# Reading an antibody interface on Cmr5

The binder covers a helical surface of Cmr5, a CRISPR type III-B/RAMP module-associated protein from Euryarchaeota. On this surface, aromatic and aliphatic side chains lie among small polar and charged ones.

Target sequence: MDKKGAVSAYQYGERAKSELIIASQLITVLSGLKDAERTGGRKIVLQCLESVRIELQFALRATNNSEFQKSIDNLNHAISLVESSDFDQSVKSIGSAITHATTVAMLAWQELEKHEFV

The binder is an antibody Fv with a heavy and a light chain, each numbered sequentially as shown.

Starting design: VH: EVTLKESGPALVKPTQTLTLTCTFSGFSLSSNFMAVGWIRQPPGKALEWLANIWSYDFKVYNPSLKNRLTISKDTSKNQVVLTMTNMDPVDTATYYCARLRATDDRVWGQGTMVTVSS VL: DIQMTQSPSSLSASVGDRVTITCLASEDIDNYLAWYQQKPGKAPKLLIYAASTLASGVPSRFSGSGSGTDYTLTISSLQPEDFATYYCQQTDTLSYTFGGGTKVEIK

Predicted structure:
């Protein structure tokens, strides 16, 4: 991986991590809502998750790194679980999405260290 | 060199709250990819993961114990603290802290034995 | 949470034997699987990470394989110092769960 690729992968991986952590927190809040509040909260959370998916798709395209595809697959699963109100399993699937994105960032960081940019 | 050391009481009475401190050196939890985790092992039994904390205060708990556990960090002191409420004799175990990542670079403390009895 | 089913729970083998330990995850963990060796009174020592990558300083007789839900630790020629309990751990879902362990006894 060249240095331009490492900088890009690091930036996309860190951004994806941050967005997915926020998503996990929002799903947790949603799980505590009831009735009309849950119905409205679900719509908002699903819109947030769709926005995160778009960002991961950009990351996949920019890096051509299959870890981002795996992160997207876990996010898609988490979206389905939010739709069916399985919030505990949704948060677990977001955890896997985070793992894949942070693997990209970590490996990119190690490349930057080899090149003495960090 | 990376090192971690657990400290806390060797003996706790039933119903009391256990507080354990992990003091580490050779790395900073302000770094992007590091988690510090707590694992316990009852005498003669399997390892049981308890909780993880990452550099951005993201926290994950063992679901079966999450009502009893709190994990926090003090990055200026290179410390991670675990509290566990309502201790019971079945919680008698060796408690480890460890630096953990999803992929590589795992370093464990030596462990501290905590006995819960009257 | 992901359950990790490790088998066998114990085994006995002779020096020089090939030993195989398996770990079954309740869900696909995408090779985010570590193997540890633990000797009595000591903290666990990392052997394998990312399912198949050997940790620094670990002898080449140890190897990891598998994918998806099925993972295997192999010791190609058992040595006297390999008497220990072995654990798998998944690190895919941030809830870093362990298998139940496999005690390896040397005859």
């Amino acid at each position: 991986m060249d240095k331009k690729g490492a900088v890009s992968a690091y930036q996309y991986g860190e951004r994806a991590k941050s967005e997915l952590i926020i998503a996990s927190q929002l799903i947790t809040v949603l799980s505590g809502l009831k009735d009309a509040e849950r119905t409205g909260g679900r719509k908002i959370v699903l819109q947030c998750l769709e926005s995160v998916r778009i960002e991961l798709q950009f990351a996949l395209r920019a890096t051509n790194n299959s870890e981002f595809q795996k992160s997207i697959d876990n996010l898609n699963h988490a979206i389905s679980l939010v739709e069916s109100s399985d919030f505990d399993q949704s948060v677990k699937s977001i955890g896997s999405a985070i793992t894949h994105a942070t693997t990209v960032a970590m490996l990119a960081w190690q490349e930057l260290e080899k090149h003495e940019f960090v | 060199e990376v090192t971690l050391k657990e400290s806390g009481p060797a003996l706790v009475k039933p119903t009391q709250t256990l507080t354990l401190t992990c003091t580490f050196s050779g790395f900073s939890l302000s770094s992007n990819f590091m988690a510090v985790g707590w694992i316990r092992q009852p005498p003669g039994k399997a390892l049981e993961w308890l909780a993880n904390i990452w550099s951005y205060d993201f926290k994950v708990y063992n679901p079966s114990l999450k009502n009893r556990l709190t994990i926090s960090k003090d990055t200026s002191k290179n410390q991670v603290v675990l509290t566990m409420t309502n201790m019971d004799p079945v919680d008698t175990a060796t408690y480890y802290c460890a630096r953990l990542r999803a992929t590589d670079d795992r370093v464990w403390g030596q462990g501290t034995m905590v006995t819960v009895s009257s | 949470d992901i359950q990790m089913t490790q088998s066998p729970s114990s085994l006995s083998a002779s020096v020089g034997d090939r030993v195989t330990i398996t770990c079954l995850a309740s869900e696909d963990i995408d090779n985010y699987l570590a193997w540890y060796q633990q000797k009595p009174g000591k903290a666990p020592k990392l052997l394998i990470y990312a399912a198949s990558t050997l940790a620094s300083g670990v002898p080449s007789r140890f190897s990891g394989s598998g994918s998806g839900t099925d993972y295997t630790l192999t010791i190609s020629s058992l040595q006297p110092e390999d008497f220990a309990t072995y654990y798998c751990q998944q690190t895919d879902t941030l809830s870093y769960t362990f298998g139940g362990g496999t005690k390896v006894e040397i005859k």

All structures here, and all verdicts on whether binding rises, falls or holds, are computed rather than measured. Each candidate adds a mutation to the best design so far and is compared with it.

## 1. Light T93V

Is light T93V harmful or helpful to the complex?

Result: Harmful, by prediction. In CDR-L3, threonine and valine both rest against target Lys92. The mutation trades a hydroxyl for a methyl, but the unchanged contact does not explain the loss. The starting design stays.

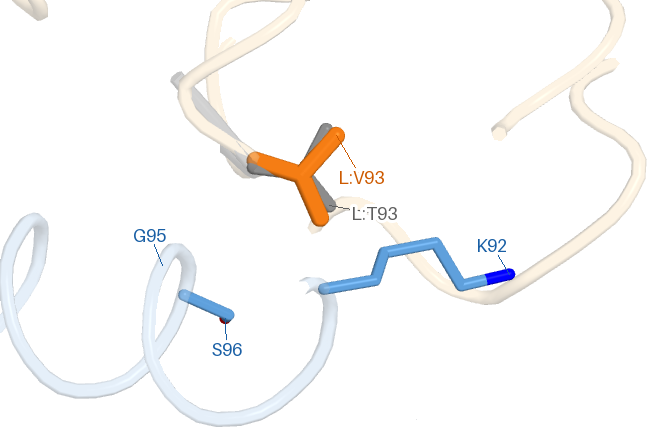
Light T93V near target Lys92, Gly95 and Ser96, with the old side chain gray, the new one orange and target residues blue. Each close-up shows one of several predicted models, with close polar atoms joined by dashes; some don't hold up in repeat predictions, and the text doesn't count them.

## 2. Heavy N32R

Is this binder improved by heavy N32R?

Result: It appears not; predicted binding is about the same. Arginine preserves this CDR-H1 position's hydrogen bond to target Tyr10 and also lies against that residue, while heavy Tyr56 gains contact with target Ile21. The extra contacts bring no clear benefit, so asparagine stays.

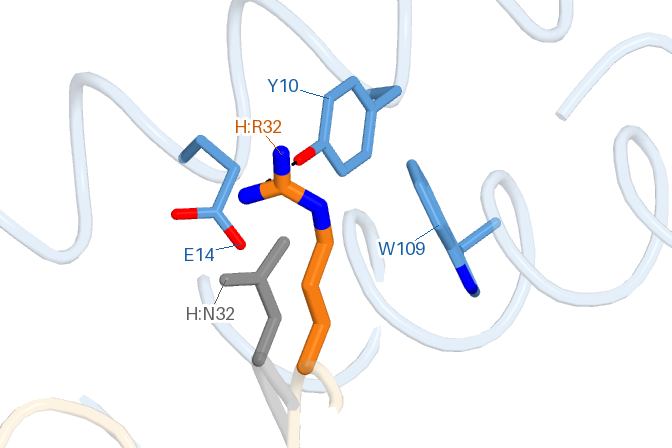
Heavy N32R near target Tyr10, Glu14 and Trp109.

## 3. Heavy N32S

What does heavy N32S do to the strength of the complex?

Result: It is predicted to weaken it. Asparagine hydrogen-bonds to target Tyr10, whereas the serine candidate cannot be placed reliably. Since arginine is tolerated, serine may simply be too short to reach. The mutation is dropped.

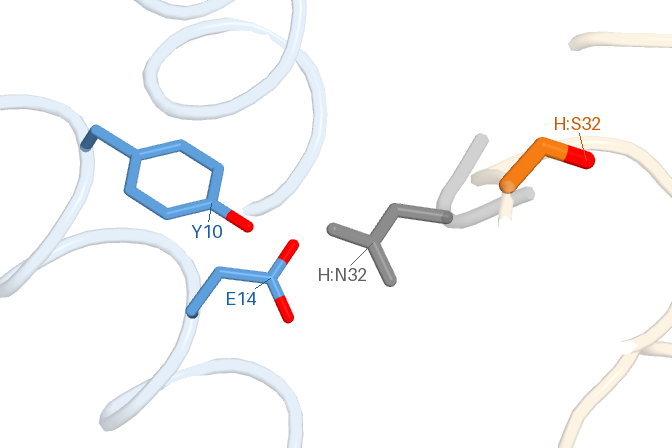
Heavy N32S beside target Tyr10 and Glu14.

## 4. Light T93S

Does light T93S harm or help the complex?

Result: It harms it greatly in the model. Threonine contacts target Lys92, but serine yields no trustworthy structure. Serine keeps the hydroxyl and fares worse than valine, suggesting that the branched shape matters more. Threonine remains.

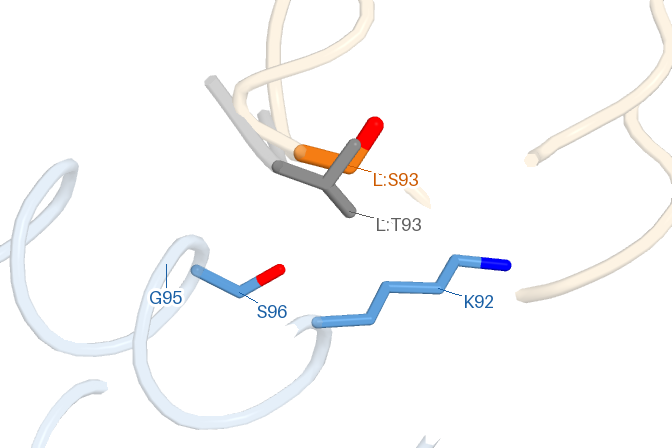
Light T93S with target Lys92, Gly95 and Ser96.

## 5. Heavy F33S

Is the binder improved by heavy F33S?

Result: It appears not; predicted binding is far worse. Heavy Phe33, in CDR-H1, nestles against target Tyr10, Ala105, Met106 and Trp109. The serine candidate's placement is uncertain, but a small polar group would probably leave this largely hydrophobic patch uncovered. Phenylalanine stays.

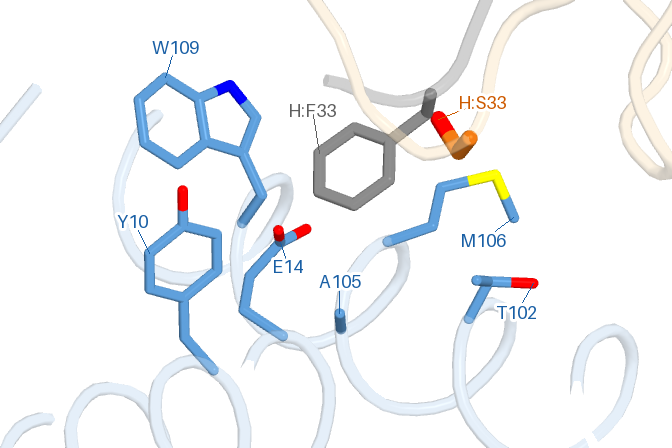
Heavy F33S laid onto the earlier design's pose, with target Tyr10, Ala105, Met106 and Trp109.

## 6. Light Y32S

What does light Y32S do to binding strength?

Result: It sharply lowers the computed strength. Light Tyr32, in CDR-L1, hydrogen-bonds to target Glu67 and Thr103 and lies against Thr99 and His100. Serine gives no dependable model; it presumably lacks both the ring's surface and its reach, and is not kept.

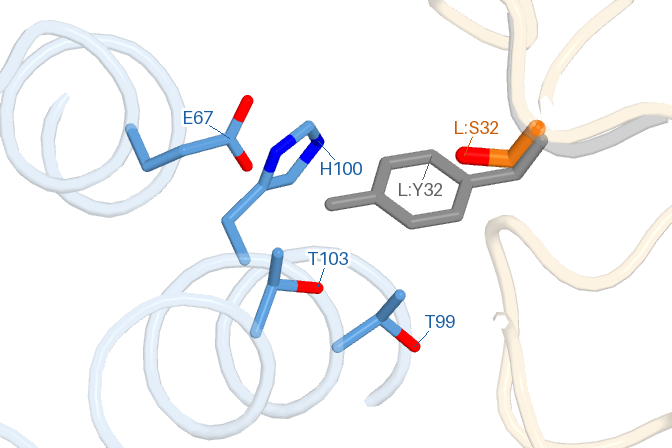
Light Y32S laid onto the earlier design's pose, with target Glu67, Thr99, His100 and Thr103.

## 7. Heavy F33V

Is heavy F33V harmful or helpful?

Result: Very harmful, by prediction, and the bound arrangement is unresolved. Valine is hydrophobic but probably too small to span target Tyr10, Ala105, Met106 and Trp109 as phenylalanine does. The ring is retained.

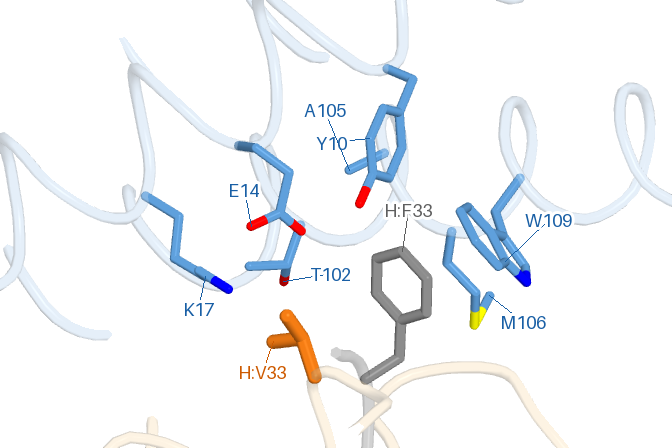
Heavy F33V overlaid on the earlier design's pose, near target Tyr10, Ala105, Met106 and Trp109.

## 8. Light Y32N

Does light Y32N improve the binder?

Result: It appears not; modelled binding falls steeply, and no reliable complex emerges. Asparagine can form hydrogen bonds but, like serine, probably cannot cover target Thr99 and His100 while reaching Glu67. Tyrosine stays.

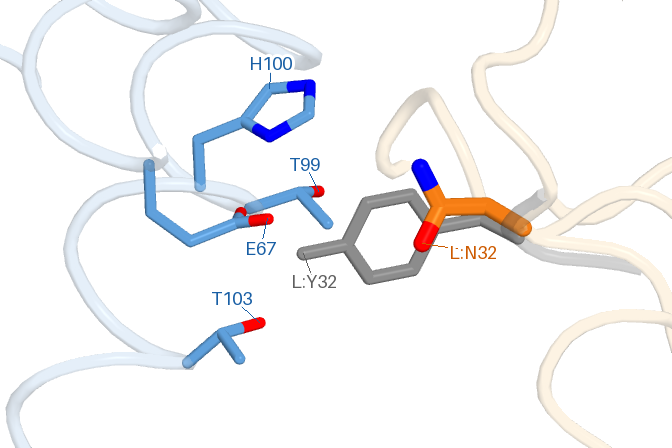
Light Y32N overlaid on the earlier design's pose, near target Glu67, Thr99, His100 and Thr103.

## 9. Heavy D104L

What does heavy D104L do to the strength of the complex?

Result: It is predicted to weaken it severely. Heavy Asp104, in CDR-H3, only grazes target Met106 and Gln110, and the leucine candidate cannot be positioned with confidence. Such faint contacts do not explain the loss; the aspartate may support the loop's shape. The starting design remains the best so far.

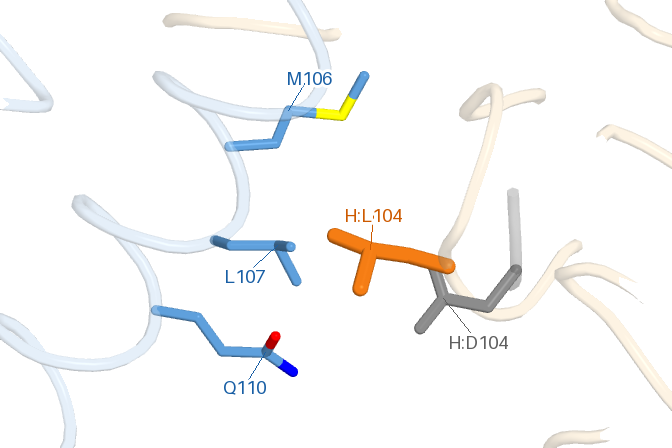
Heavy D104L near target Met106, Leu107 and Gln110.

## 10. Heavy A102L

Is heavy A102L harmful or helpful to the complex?

Result: Helpful, by prediction. Alanine at this CDR-H3 position scarcely reaches target Thr99, whereas leucine settles against Thr99 and Thr102, whose methyl groups can suit a nonpolar partner. Heavy Arg101 loses contact with target Met106, and light Asp92 loses its hydrogen bond to target His100, but the better filling seems to outweigh both. Leucine is carried forward.

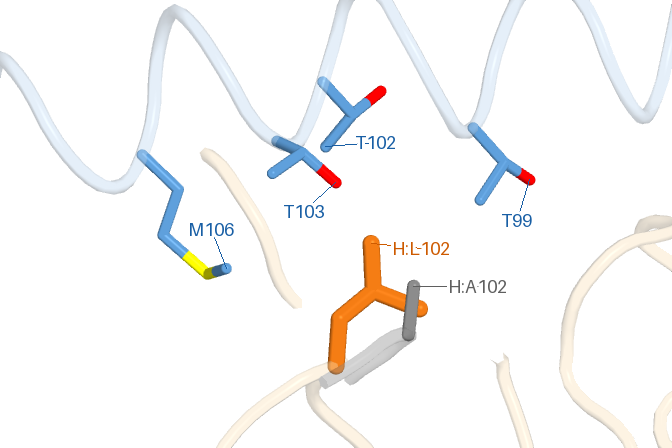
Heavy A102L with target Thr99, Thr102, Thr103 and Met106.

## 11. Light T93V

With heavy Leu102 in place, is the binder improved by light T93V?

Result: It appears so; predicted binding strengthens. Both side chains again contact target Lys92, so these contacts do not explain the reversal from candidate 1. The backgrounds differ only by heavy A102L, showing that a mutation's computed effect can depend on the other chain. Valine joins the best design so far.

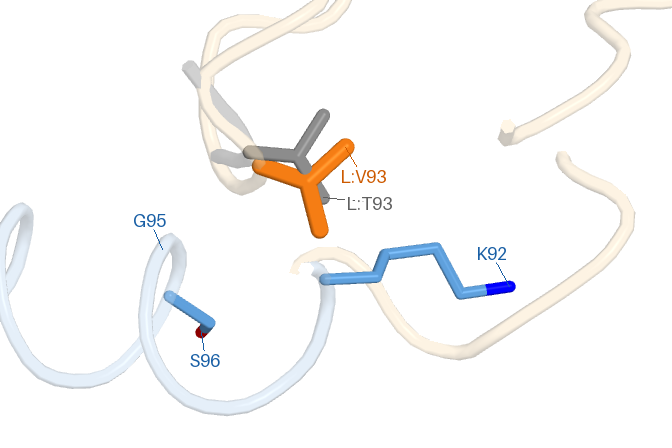
Light T93V beside target Lys92, Gly95 and Ser96.

## 12. Light D30S

What does light D30S do to binding strength?

Result: Nothing notable in the model. In the best design so far, this CDR-L1 aspartate forms a salt bridge with target Lys70 and both touches and hydrogen-bonds to His100. Serine only brushes them. Gains elsewhere may compensate: heavy Asn32 hydrogen-bonds to target Glu14, and light Leu94 meets target Ile98. Aspartate stays.

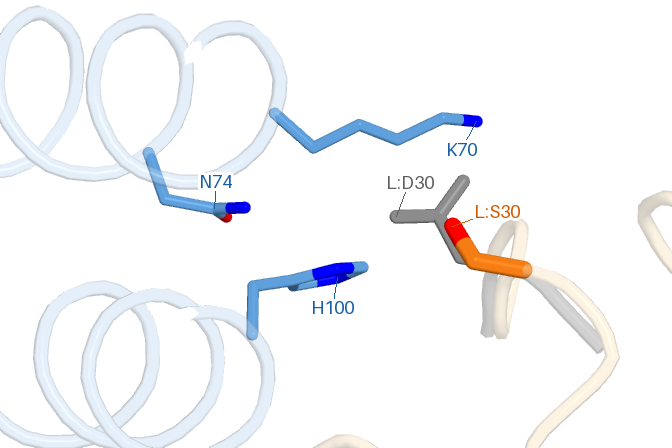
Light D30S near target Lys70, Asn74 and His100.

## 13. Heavy Y56F

Does heavy Y56F harm or help the complex?

Result: It is predicted to harm it. This CDR-H2 tyrosine rests against target Lys17, and phenylalanine contacts both Lys17 and Ile21. Heavy Leu102 also gains packing with target Thr103, and light Asp30 with target Lys70. These gains leave the cost of removing the hydroxyl unexplained. Tyrosine is kept.

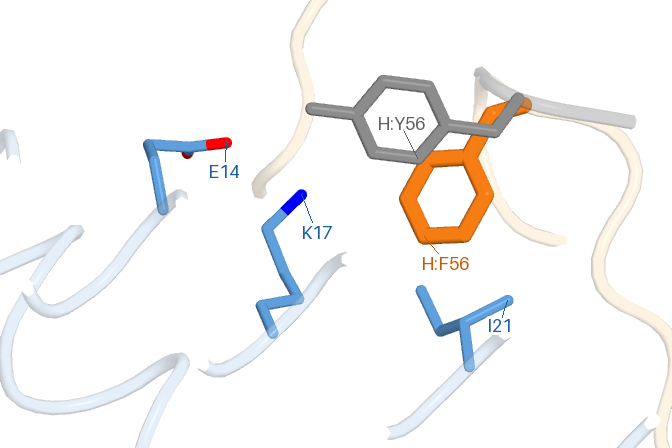
Heavy Y56F with target Glu14, Lys17 and Ile21.

## 14. Heavy F33V

With heavy Leu102 and light Val93 present, does heavy F33V improve the binder?

Result: It appears not; predicted binding is again far worse. Phenylalanine here covers target Tyr10, Glu14, Ala105, Met106 and Trp109, while valine gives no credible placement. The improvements elsewhere apparently cannot replace the ring, which stays.

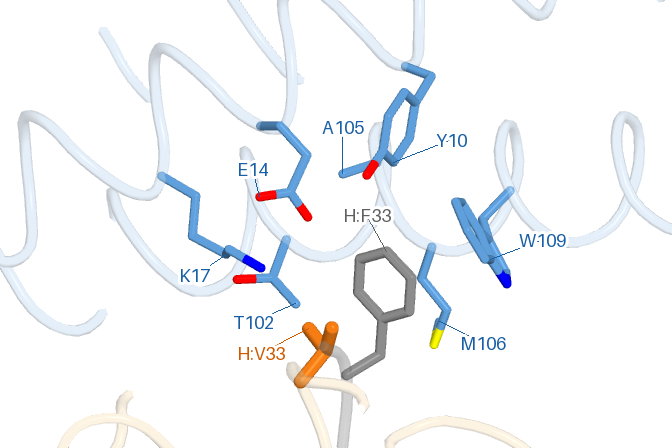
Heavy F33V laid onto the earlier design's pose, with target Tyr10, Glu14, Ala105, Met106 and Trp109.

## 15. Heavy L102T

What does heavy L102T do to the strength of the complex?

Result: It weakens the modelled complex greatly. Leucine now sits against target Thr99, Thr102 and Met106, whereas threonine only skims Thr99, Thr103 and Met106. As with alanine, a shorter side chain probably leaves this space underfilled. Leucine remains.

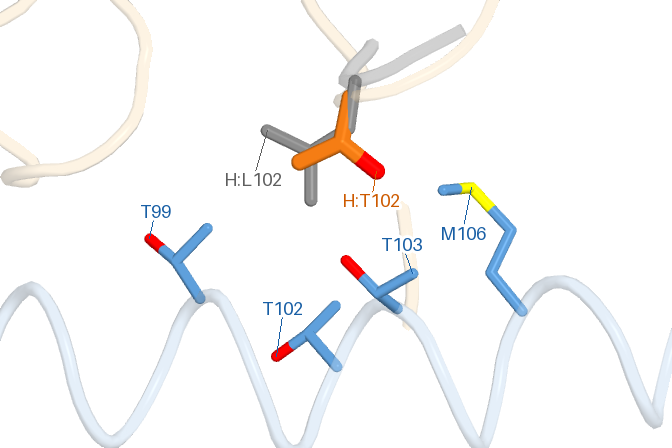
Heavy L102T near target Thr99, Thr102, Thr103 and Met106.

## 16. Heavy M34E

Is heavy M34E harmful or helpful to the complex?

Result: Helpful, by prediction. Neither methionine nor glutamate at this CDR-H1 position makes lasting contact with the target. However, nearby heavy Asn32 gains hydrogen bonds to target Glu14 and Lys17, suggesting an indirect effect on how the loop sits. Glutamate is carried forward.

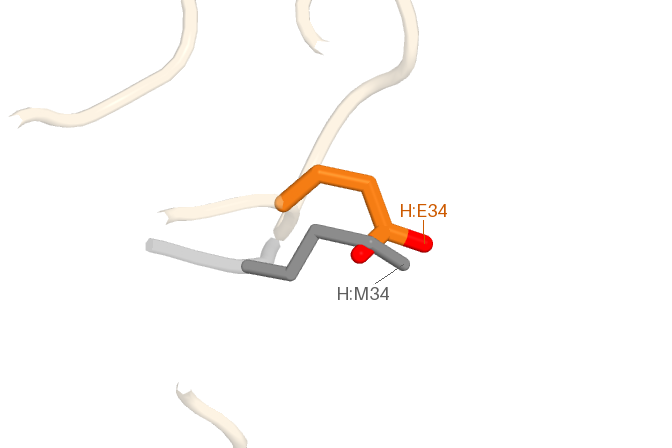
Heavy M34E, with no target residue close enough to be drawn.

## What this target wants from a binder

The best design overall combines heavy M34E, heavy A102L and light T93V. It is predicted to bind far better than the start, and its interface is modelled with confidence.

Final design: VH: EVTLKESGPALVKPTQTLTLTCTFSGFSLSSNFEAVGWIRQPPGKALEWLANIWSYDFKVYNPSLKNRLTISKDTSKNQVVLTMTNMDPVDTATYYCARLRLTDDRVWGQGTMVTVSS VL: DIQMTQSPSSLSASVGDRVTITCLASEDIDNYLAWYQQKPGKAPKLLIYAASTLASGVPSRFSGSGSGTDYTLTISSLQPEDFATYYCQQTDVLSYTFGGGTKVEIK

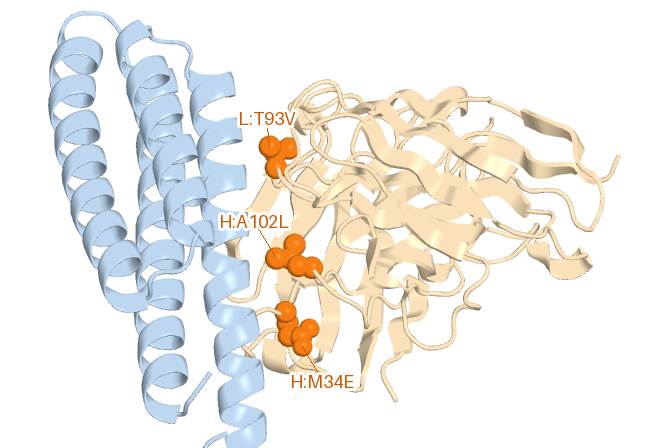
The whole final complex, with the target pale blue, the binder pale orange and side chains that differ from the start as orange spheres.

The predictions favor aromatic anchors: heavy Phe33 over target Tyr10, Ala105, Met106 and Trp109, and light Tyr32 against target Thr99 and His100, with hydrogen bonds to Glu67 and Thr103. They also favor a sizeable nonpolar side chain, leucine, at heavy position 102, covering target Thr99, Thr102 and Met106.

Around these, heavy position 32 suits a polar side chain long enough to hydrogen-bond to target Tyr10, with glutamate nearby at heavy position 34. Light position 93 suits a branched side chain against target Lys92, preferably valine once heavy Leu102 is present. The model also places heavy Phe58 against target Ile21 and Ser24, pairs light Glu27 with target Lys92, and links light Asp92 to target Ser96 and Thr99, though no candidate tests these positions.

The predictions argue against shrinking the aromatic anchors or heavy Leu102, placing serine at heavy position 32 or light position 93, removing the hydroxyl of heavy Tyr56, or replacing heavy Asp104 with leucine.